# Shaping a minibinder against a GntR-type helix-turn-helix domain

The target is an alphaproteobacterial protein containing a GntR-type helix-turn-helix domain, a fold typical of bacterial transcription regulators.

Target sequence: MSEPGSLVRALSGRLVARNFHSYVISEIGIGIASGRLAVGAILPNDAEMMDRYGVSRTVLREALKTLEAKGLVEARAKVGTRVLSRSRWNLYDRQVLGWIQEAGPDAAFLRSYVELREVIEMQTARFAAARRSAEQLRMLLYWLSQRSTMAALAEPFALAEFEFHRILCEASQNPFLRAAQGLVEFGVVQAIAPQVKAGAQDFAAQKSALYQALADAVARNAPDAAAEAMAAILASDRIWILGA

The 69-residue binder starts as: MYTRKEVKKLLRELSEEIEKLEKESGDDDDDDEVLEILISLYFFLLKQYKKGKDPDEIAEMLIAVMAII

Structure prediction before any mutation:
């Protein structure tokens, strides 16, 4: 769930747990994100939680510490473990975004997200065009090609599109933009998921010219042109994210 | 013939073996694939147990899974 591409893989609707810790944090995290475990509530005691989730005390305690580090819960002496308000949740954490994605984000959340995405990714494109290496440009062009090749398959297409954006984050040479790639992945998924529900047969069709323009601007080291091309891509995505 | 208490004990034994395998797992990708299968089977069987499915059927599957380990 925390790896690059993990939000894209969730498009298939499958969670693959490689250990009990990963399973338990996702079950509780989705429960919190969906409201089944209500904000402000005190979680059941350890024995009840162990029985509910079918895991040992050690696994449960590790899971609760992970959720606490992400801002979803807080252990309080003599009170127990409390579900924290949404203002405390680390919305930049890829796993938290994955749980919100699974739970189904509301329209107000998506509007706020789009505001941030559009600021971040336009500047990412600008910096990438100014700062990319020749090798990063070759990787960008590789993923541009994969995006087109995979146009009929939602998950491989979304992965190629995310990888294109991830390379822009790397090429920006800004450590904060590189660290924000989970937010970038979330946006790619939020734009494609409604198209899947609508029965799209060619995910590349609407934006191919825009992605080509972006890649060309980066190749030319043209920051303003790259930002403008990205702005057009994000405007197209906004329609799907907010109107679908 | 297995009781629900006996099935719960078998489920606990399977979970303990899986946790042991998790701790022994290193960089071996083959162990990761086996662990994914075992974890999926464990939670499937736990779900059947909680639904009140036939204890004998669940126990038979648990014993078969344990024999793989």
């Amino acid at each position: 769930m925390s790896e690059p591409g993990s939000l894209v893989r969730a498009l298939s609707g499958r969670l693959v747990a490689r250990n009990f810790h990963s399973y338990v944090i996702s079950e509780i995290g989705i429960g919190i994100a969906s409201g089944r475990l209500a904000v402000g509530a005190i979680l059941p005691n350890d024995a009840e939680m162990m029985d509910r989730y079918g895991v040992s005390r050690t696994v449960l305690r590790e899971a609760l510490k992970t959720l606490e580090a992400k801002g979803l819960v807080e252990a309080r002496a003599k009170v127990g473990t409390r579900v924290l308000s949404r203002s405390r949740w680390n919305l930049y954490d890829r796993q938290v975004l994955g749980w919100i994605q699974e739970a189904g984000p509301d329209a107000a959340f998506l509007r706020s997200y789009v505001e941030l995405r559009e600021v971040i990714e336009m500047q990412t494109a600008r910096f990438a065009a100014a700062r990319r290496s020749a090798e990063q440009l070759r990787m960008l062009l590789y993923w541009l090609s994969q995006r087109s090749t995979m146009a009929a398959l939602a998950e491989p297409f979304a992965l190629a599109e995310f990888e294109f954006h991830r390379i822009l984050c790397e090429a920006s040479q800004n450590p904060f933009l590189r660290a924000a790639q989970g937010l970038v992945e979330f946006g790619v998924v939020q734009a494609i998921a409604p198209q899947v529900k609508a029965g799209a047969q060619d995910f590349a069709a609407q934006k191919s010219a825009l992605y080509q323009a972006l890649a060309d601007a980066v190749a030319r080291n043209a920051p303003d042109a790259a930002a403008e091309a990205m702005a057009a891509i994000l405007a197209s995505d906004r329609i799907w994210i907010l109107g679908a | 013939m297995y009781t629900r208490k006996e099935v719960k004990k078998l489920l606990r034994e399977l979970s303990e073996e899986i946790e042991k395998l998790e701790k022994e797992s290193g960089d071996d990708d083959d162990d990761d694939e086996v662990l994914e299968i075992l974890i999926s089977l464990y939670f499937f069987l736990l779900k059947q147990y909680k639904k009140g499915k036939d204890p004998d059927e669940i126990a038979e599957m648990l014993i078969a899974v344990m024999a793989i380990i």

The site on the target combines helical residues (F20, Y23, E27, D51, R52, Y53 and V59) with two loop stretches, A17 to N19 and G54 to S56. The binder presents two helices to it. Every structure here is computed, so each effect on binding is a prediction rather than a measurement.

## Along the target's R18 and G54 loops

The first mutant combines E36W and I39H in the binder's second helix. E36 forms a salt bridge with target R18, and I39 rests against target R18, N19 and F20. The pair is predicted to leave a weaker binder than the starting design. The model cannot place it reliably, and either the lost charge pairing or the more polar side chain at 39 could be responsible.

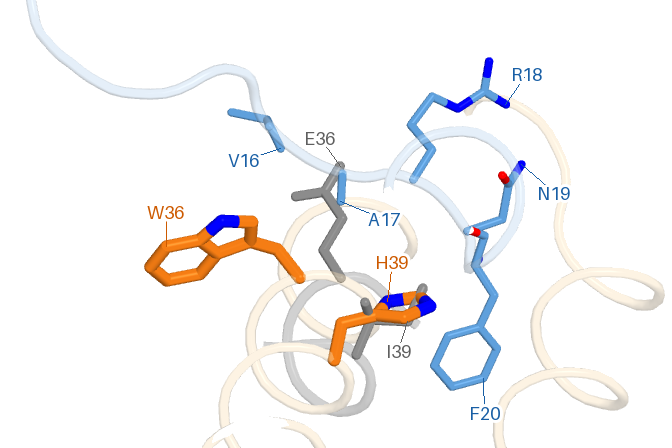
E36W and I39H beside target R18, N19 and F20, with old side chains gray, new ones orange and target residues blue. Dashes in these pictures mark polar contacts in a single prediction; some don't hold up in repeat predictions, and the text doesn't count them.

Further along that helix, L46N replaces a leucine that only grazes target Y53 and G54. It yields a binder expected to grip less firmly. No dependable pose emerges, but even this marginal position seems to prefer a nonpolar side chain.

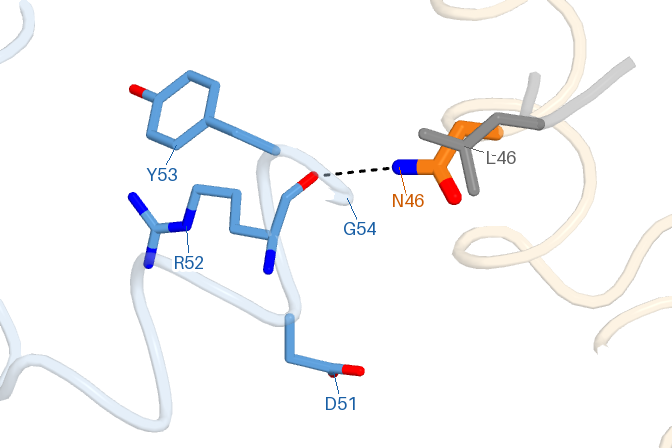
L46N near target Y53 and G54.

Next come S15P and D32Y. S15, in the binder's first helix, touches target F20, while D32, in its loop, brushes target R18. The mutant is predicted to bind more loosely, and its placement is uncertain. Proline lacks the backbone NH that a helix needs, making it a suspect, though the two effects cannot be separated.

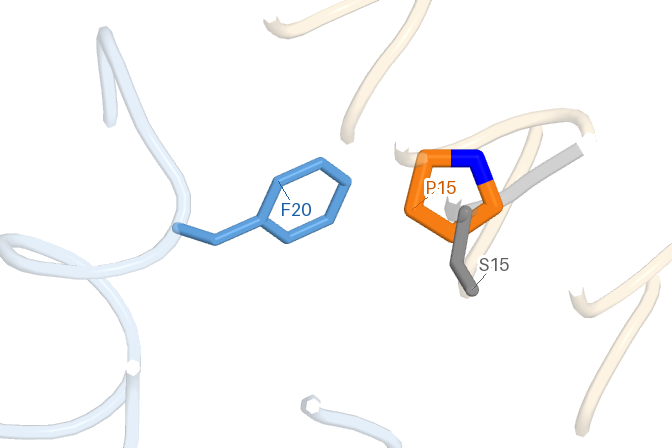
S15P beside target F20.

D32K reverses the charge of that same loop residue near target R18. Predicted binding is essentially unchanged. The lysine finds no lasting partner, and binder K50 loses its hydrogen bond to the backbone of target R52. Position 32 appears to contribute little, and the starting design stays the best so far.

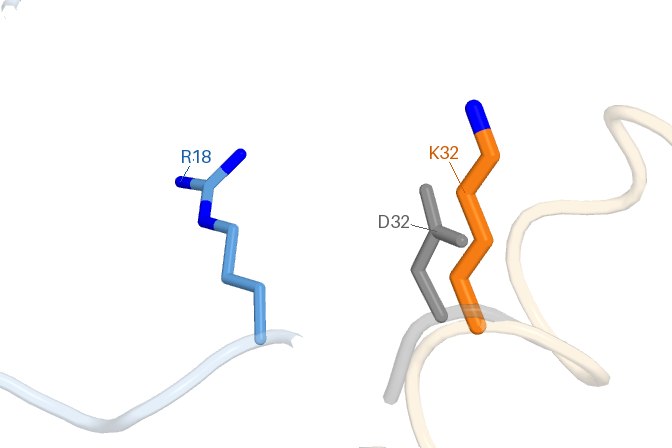
D32K near target R18.

## Around the target's F20 and G54

Binder Y42 lies against target F20 and G54 and hydrogen-bonds to the G54 backbone. Y42L is expected to leave the binder far less able to bind. There is no trustworthy pose to inspect, but leucine has neither the ring nor the hydroxyl that probably anchor tyrosine here.

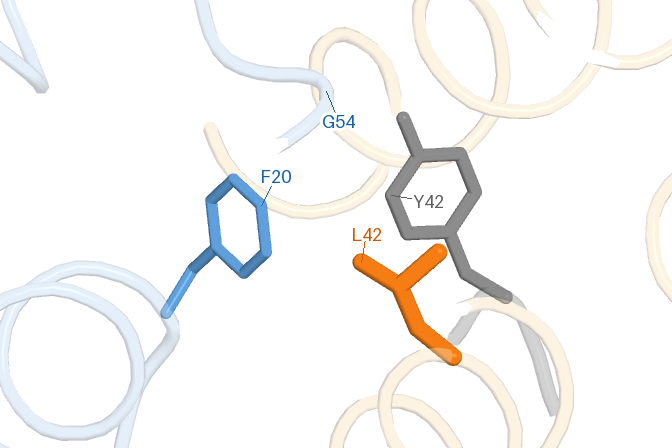
Y42L beside target F20 and G54.

E19M comes with L46E. Binder E19 touches target F20 and hydrogen-bonds to target S56, while L46 skims target Y53 and G54. Swapping in both is predicted to give a much weaker binder, with no clear docking arrangement. Methionine is a poor hydrogen-bond partner, and glutamate puts a charge where leucine was, so either may hurt.

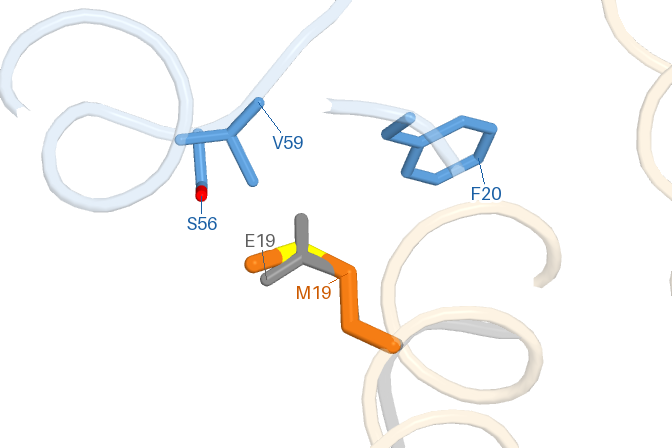
E19M near target F20, S56 and V59, with the mutant laid onto the earlier design's pose.

S15M and K50Q follow. Binder S15 contacts target F20, and K50 hydrogen-bonds to the backbone of target D51 and R52. The resulting binder is expected to grip far more firmly. M15 reaches target S56 as well as F20, while Q50 keeps only the bond to R52. Methionine plausibly fills space that serine leaves empty, although neither mutation is tested alone. This becomes the best design so far, and both mutations carry forward.

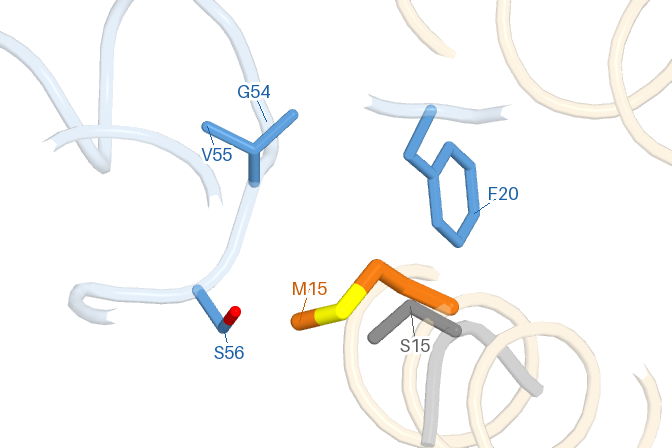
S15M beside target F20, V55 and S56.

## The rim at the target's E27 and R52

K47I and Q50Y alter the far end of the binder's second helix, where K47 forms a salt bridge with target E27 and Q50 bonds to the backbone of target R52. This mutant is predicted to bind much more loosely, and the model settles on no convincing pose. Isoleucine cannot pair with an acid, and tyrosine may be too bulky to take over glutamine's bond.

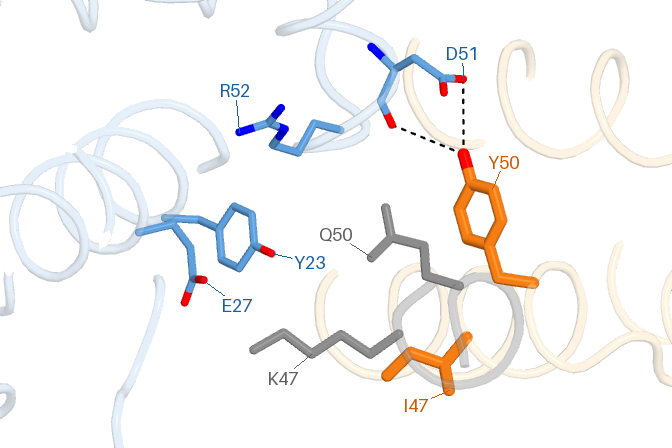
K47I and Q50Y near target E27 and R52.

## From the target's F20 to its S56 loop

E19D shortens the binder glutamate that meets target F20 and S56. Binding is impaired in the prediction. D19 scarcely reaches F20 and no longer bonds to S56, and binder E22 loses its hydrogen bond to the F20 backbone. The charge is the same, so reach is the likely issue.

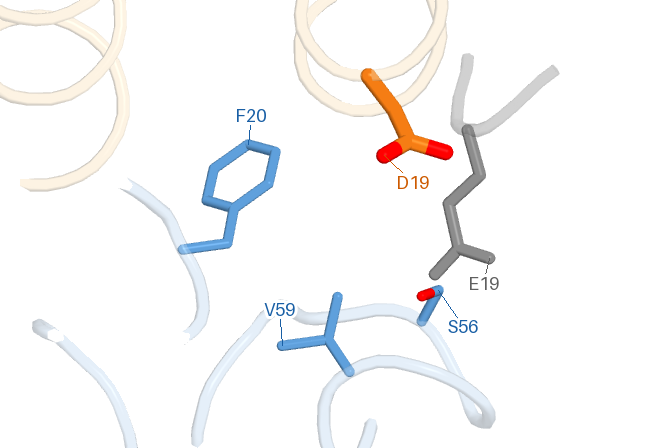
E19D near target F20, S56 and V59.

Y42F and F43L change neighboring binder rings. Y42 contacts target F20 and G54 and bonds to the G54 backbone, while F43 now spans target F20, Y23 and V55. The mutant is expected to be far less able to bind. F42 keeps its packing but loses the hydrogen bond, and L43 retains only Y23. These losses apparently outweigh gains elsewhere, where binder E19 bonds to the target's S56 backbone and I39 touches target R18.

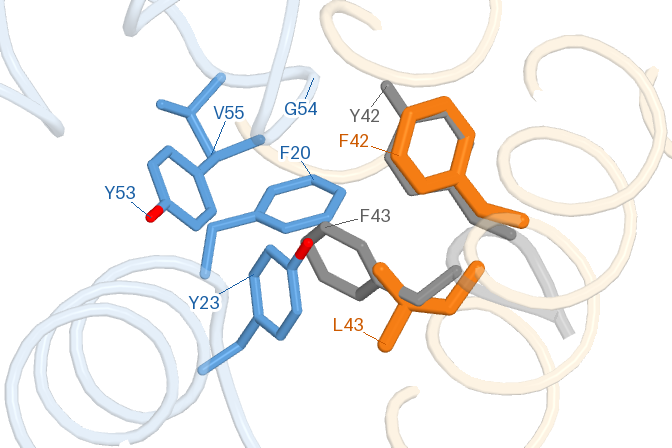
Y42F and F43L among target F20, Y23, G54 and V55.

The next mutant pairs E36Q with L46F. Binder E36 now leans on target V16 and R18, and L46 still only brushes target Y53 and G54. Together the mutations are predicted to make a stronger binder. Q36 keeps R18 alone, whereas F46 settles against target R52, Y53 and G54. The larger ring may turn a glancing contact into real packing, though the credit belongs to the pair. Both are kept in the new best design so far.

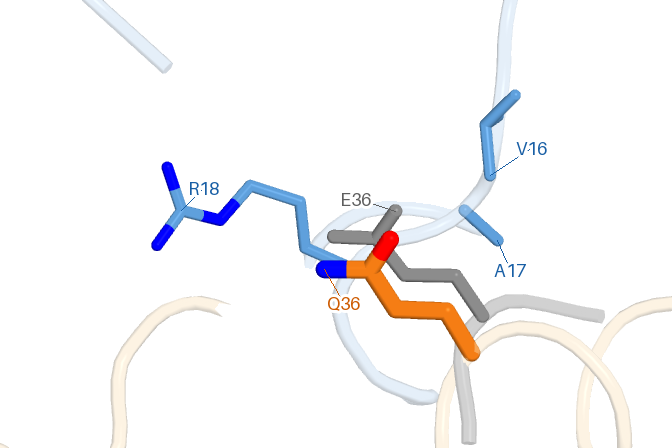
E36Q near target V16, A17 and R18.

E19Q arrives with F43Y. Binder E19 touches target F20 and V59 and bonds to S56, and F43 sits against target F20, Y23 and V55. The pair yields a binder expected to hold on less firmly. Q19 keeps only F20, and Y43 gives up V55 while gaining a hydrogen bond to the backbone of target Y53. That new bond seemingly does not repay the lost contacts.

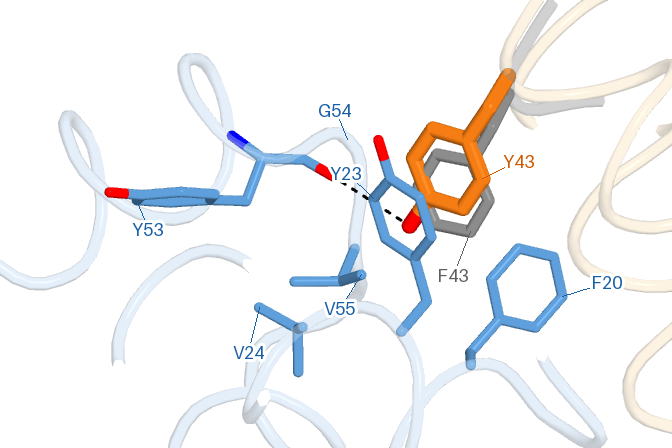
F43Y among target F20, Y23, Y53 and V55.

I18L reshapes a binder side chain that rests on target F20. The mutant is predicted to bind more tightly. L18 still meets F20, and neighboring E19 gains a bond to the backbone of target S56. Leucine suits helices better than isoleucine and may seat this one more comfortably, but the contacts alone do not establish the reason. I18L joins the best design so far.

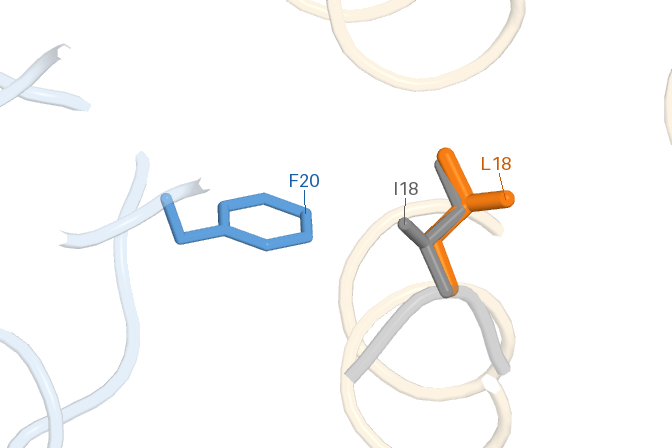
I18L against target F20.

M15H and F43M replace two binder residues that both touch target F20 and V55, with M15 also reaching S56 and F43 reaching Y23. Predicted binding is severely impaired. H15 keeps the same partners, but M43 trades F20 and V55 for target A17. Binder E19 also loses its bond to the S56 backbone, and Y42 its packing against target G54. Losing the ring at 43 is a plausible cause, though histidine may contribute.

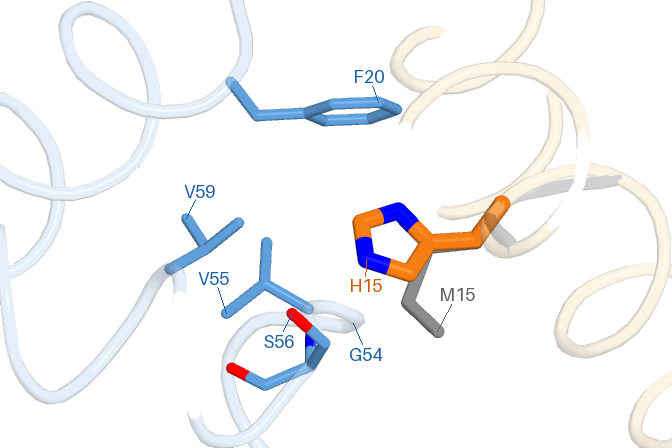
M15H near target F20, V55 and S56, with the old binder laid onto the new pose.

## The target's R18 edge and its F20–Y23 patch

D29Y and S40V change binder residues with only faint contacts, D29 to target N19 and S40 to target A17. The mutant is expected to be much less able to bind. Y29 lies against target R18 and N19 and bonds to the R18 backbone, and V40 touches target L11, but binder E19 loses its bond to the S56 backbone. The added contacts do not explain the result; perhaps they pull the binder out of its better position.

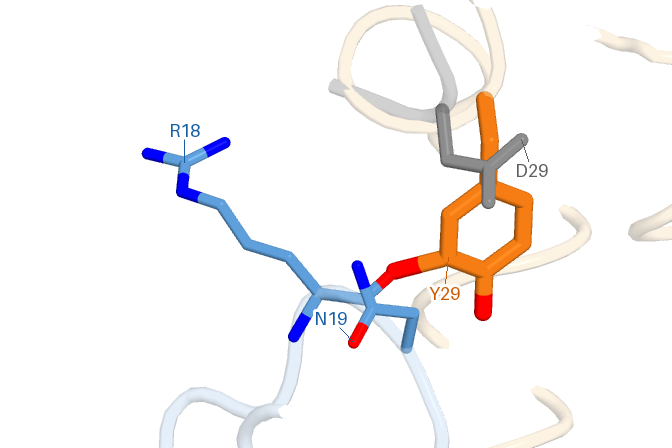
D29Y near target R18 and N19, with the old binder laid onto the new pose.

F43N, on its own, replaces the binder ring that bridges target F20, Y23 and V55. It is predicted to leave a far weaker binder. N43 touches only Y23, and binder Y42 loses its packing against target G54. A small polar side chain probably cannot fill this hydrophobic patch or support its neighbor.

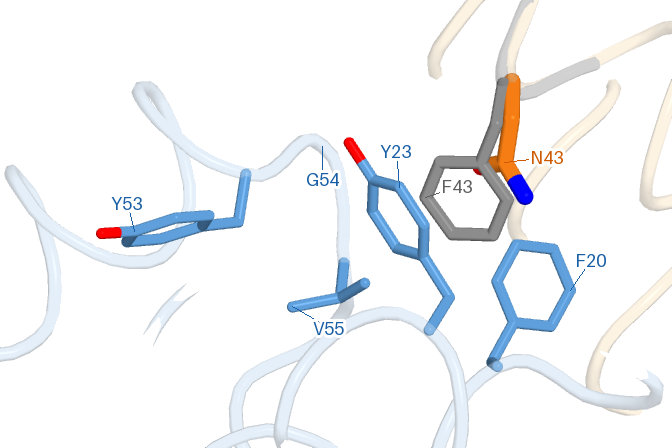
F43N among target F20, Y23, G54 and V55.

## The whole interface

The best design overall carries S15M, I18L, E36Q, L46F and K50Q. It is predicted to bind far better than the starting design, with a confidently modeled interface.

Final sequence: MYTRKEVKKLLRELMEELEKLEKESGDDDDDDEVLQILISLYFFLFKQYQKGKDPDEIAEMLIAVMAII

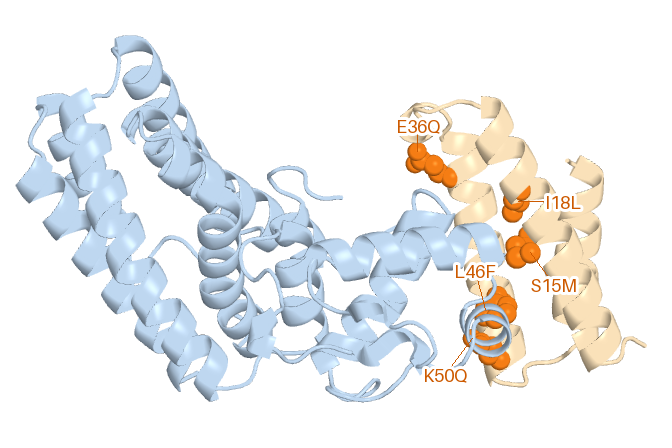
The final complex, with the target pale blue, the binder pale orange and side chains that differ from the start as orange spheres.

The predictions favor a binder that surrounds target F20 with nonpolar surface, here from M15, L18, I39, Y42 and F43. They favor tyrosine at binder position 42, bonded to the target's G54 backbone, and phenylalanine at 43, reaching target Y23 and V55. Methionine at 15 and phenylalanine at 46 extend the packing along the target's R52 to S56 stretch, though each arrived with a second mutation.

Around this core, the favored design uses long polar side chains: binder E19 reaches target S56, E22 and Q50 bond to the backbone of target F20 and R52, and K8 and K47 pair with target D51 and E27. The models argue against shortening E19, removing the ring at 42 or 43, and making 46 polar. On the evidence of paired mutations, they also discourage proline in the first helix and added bulk near the target's R18 loop.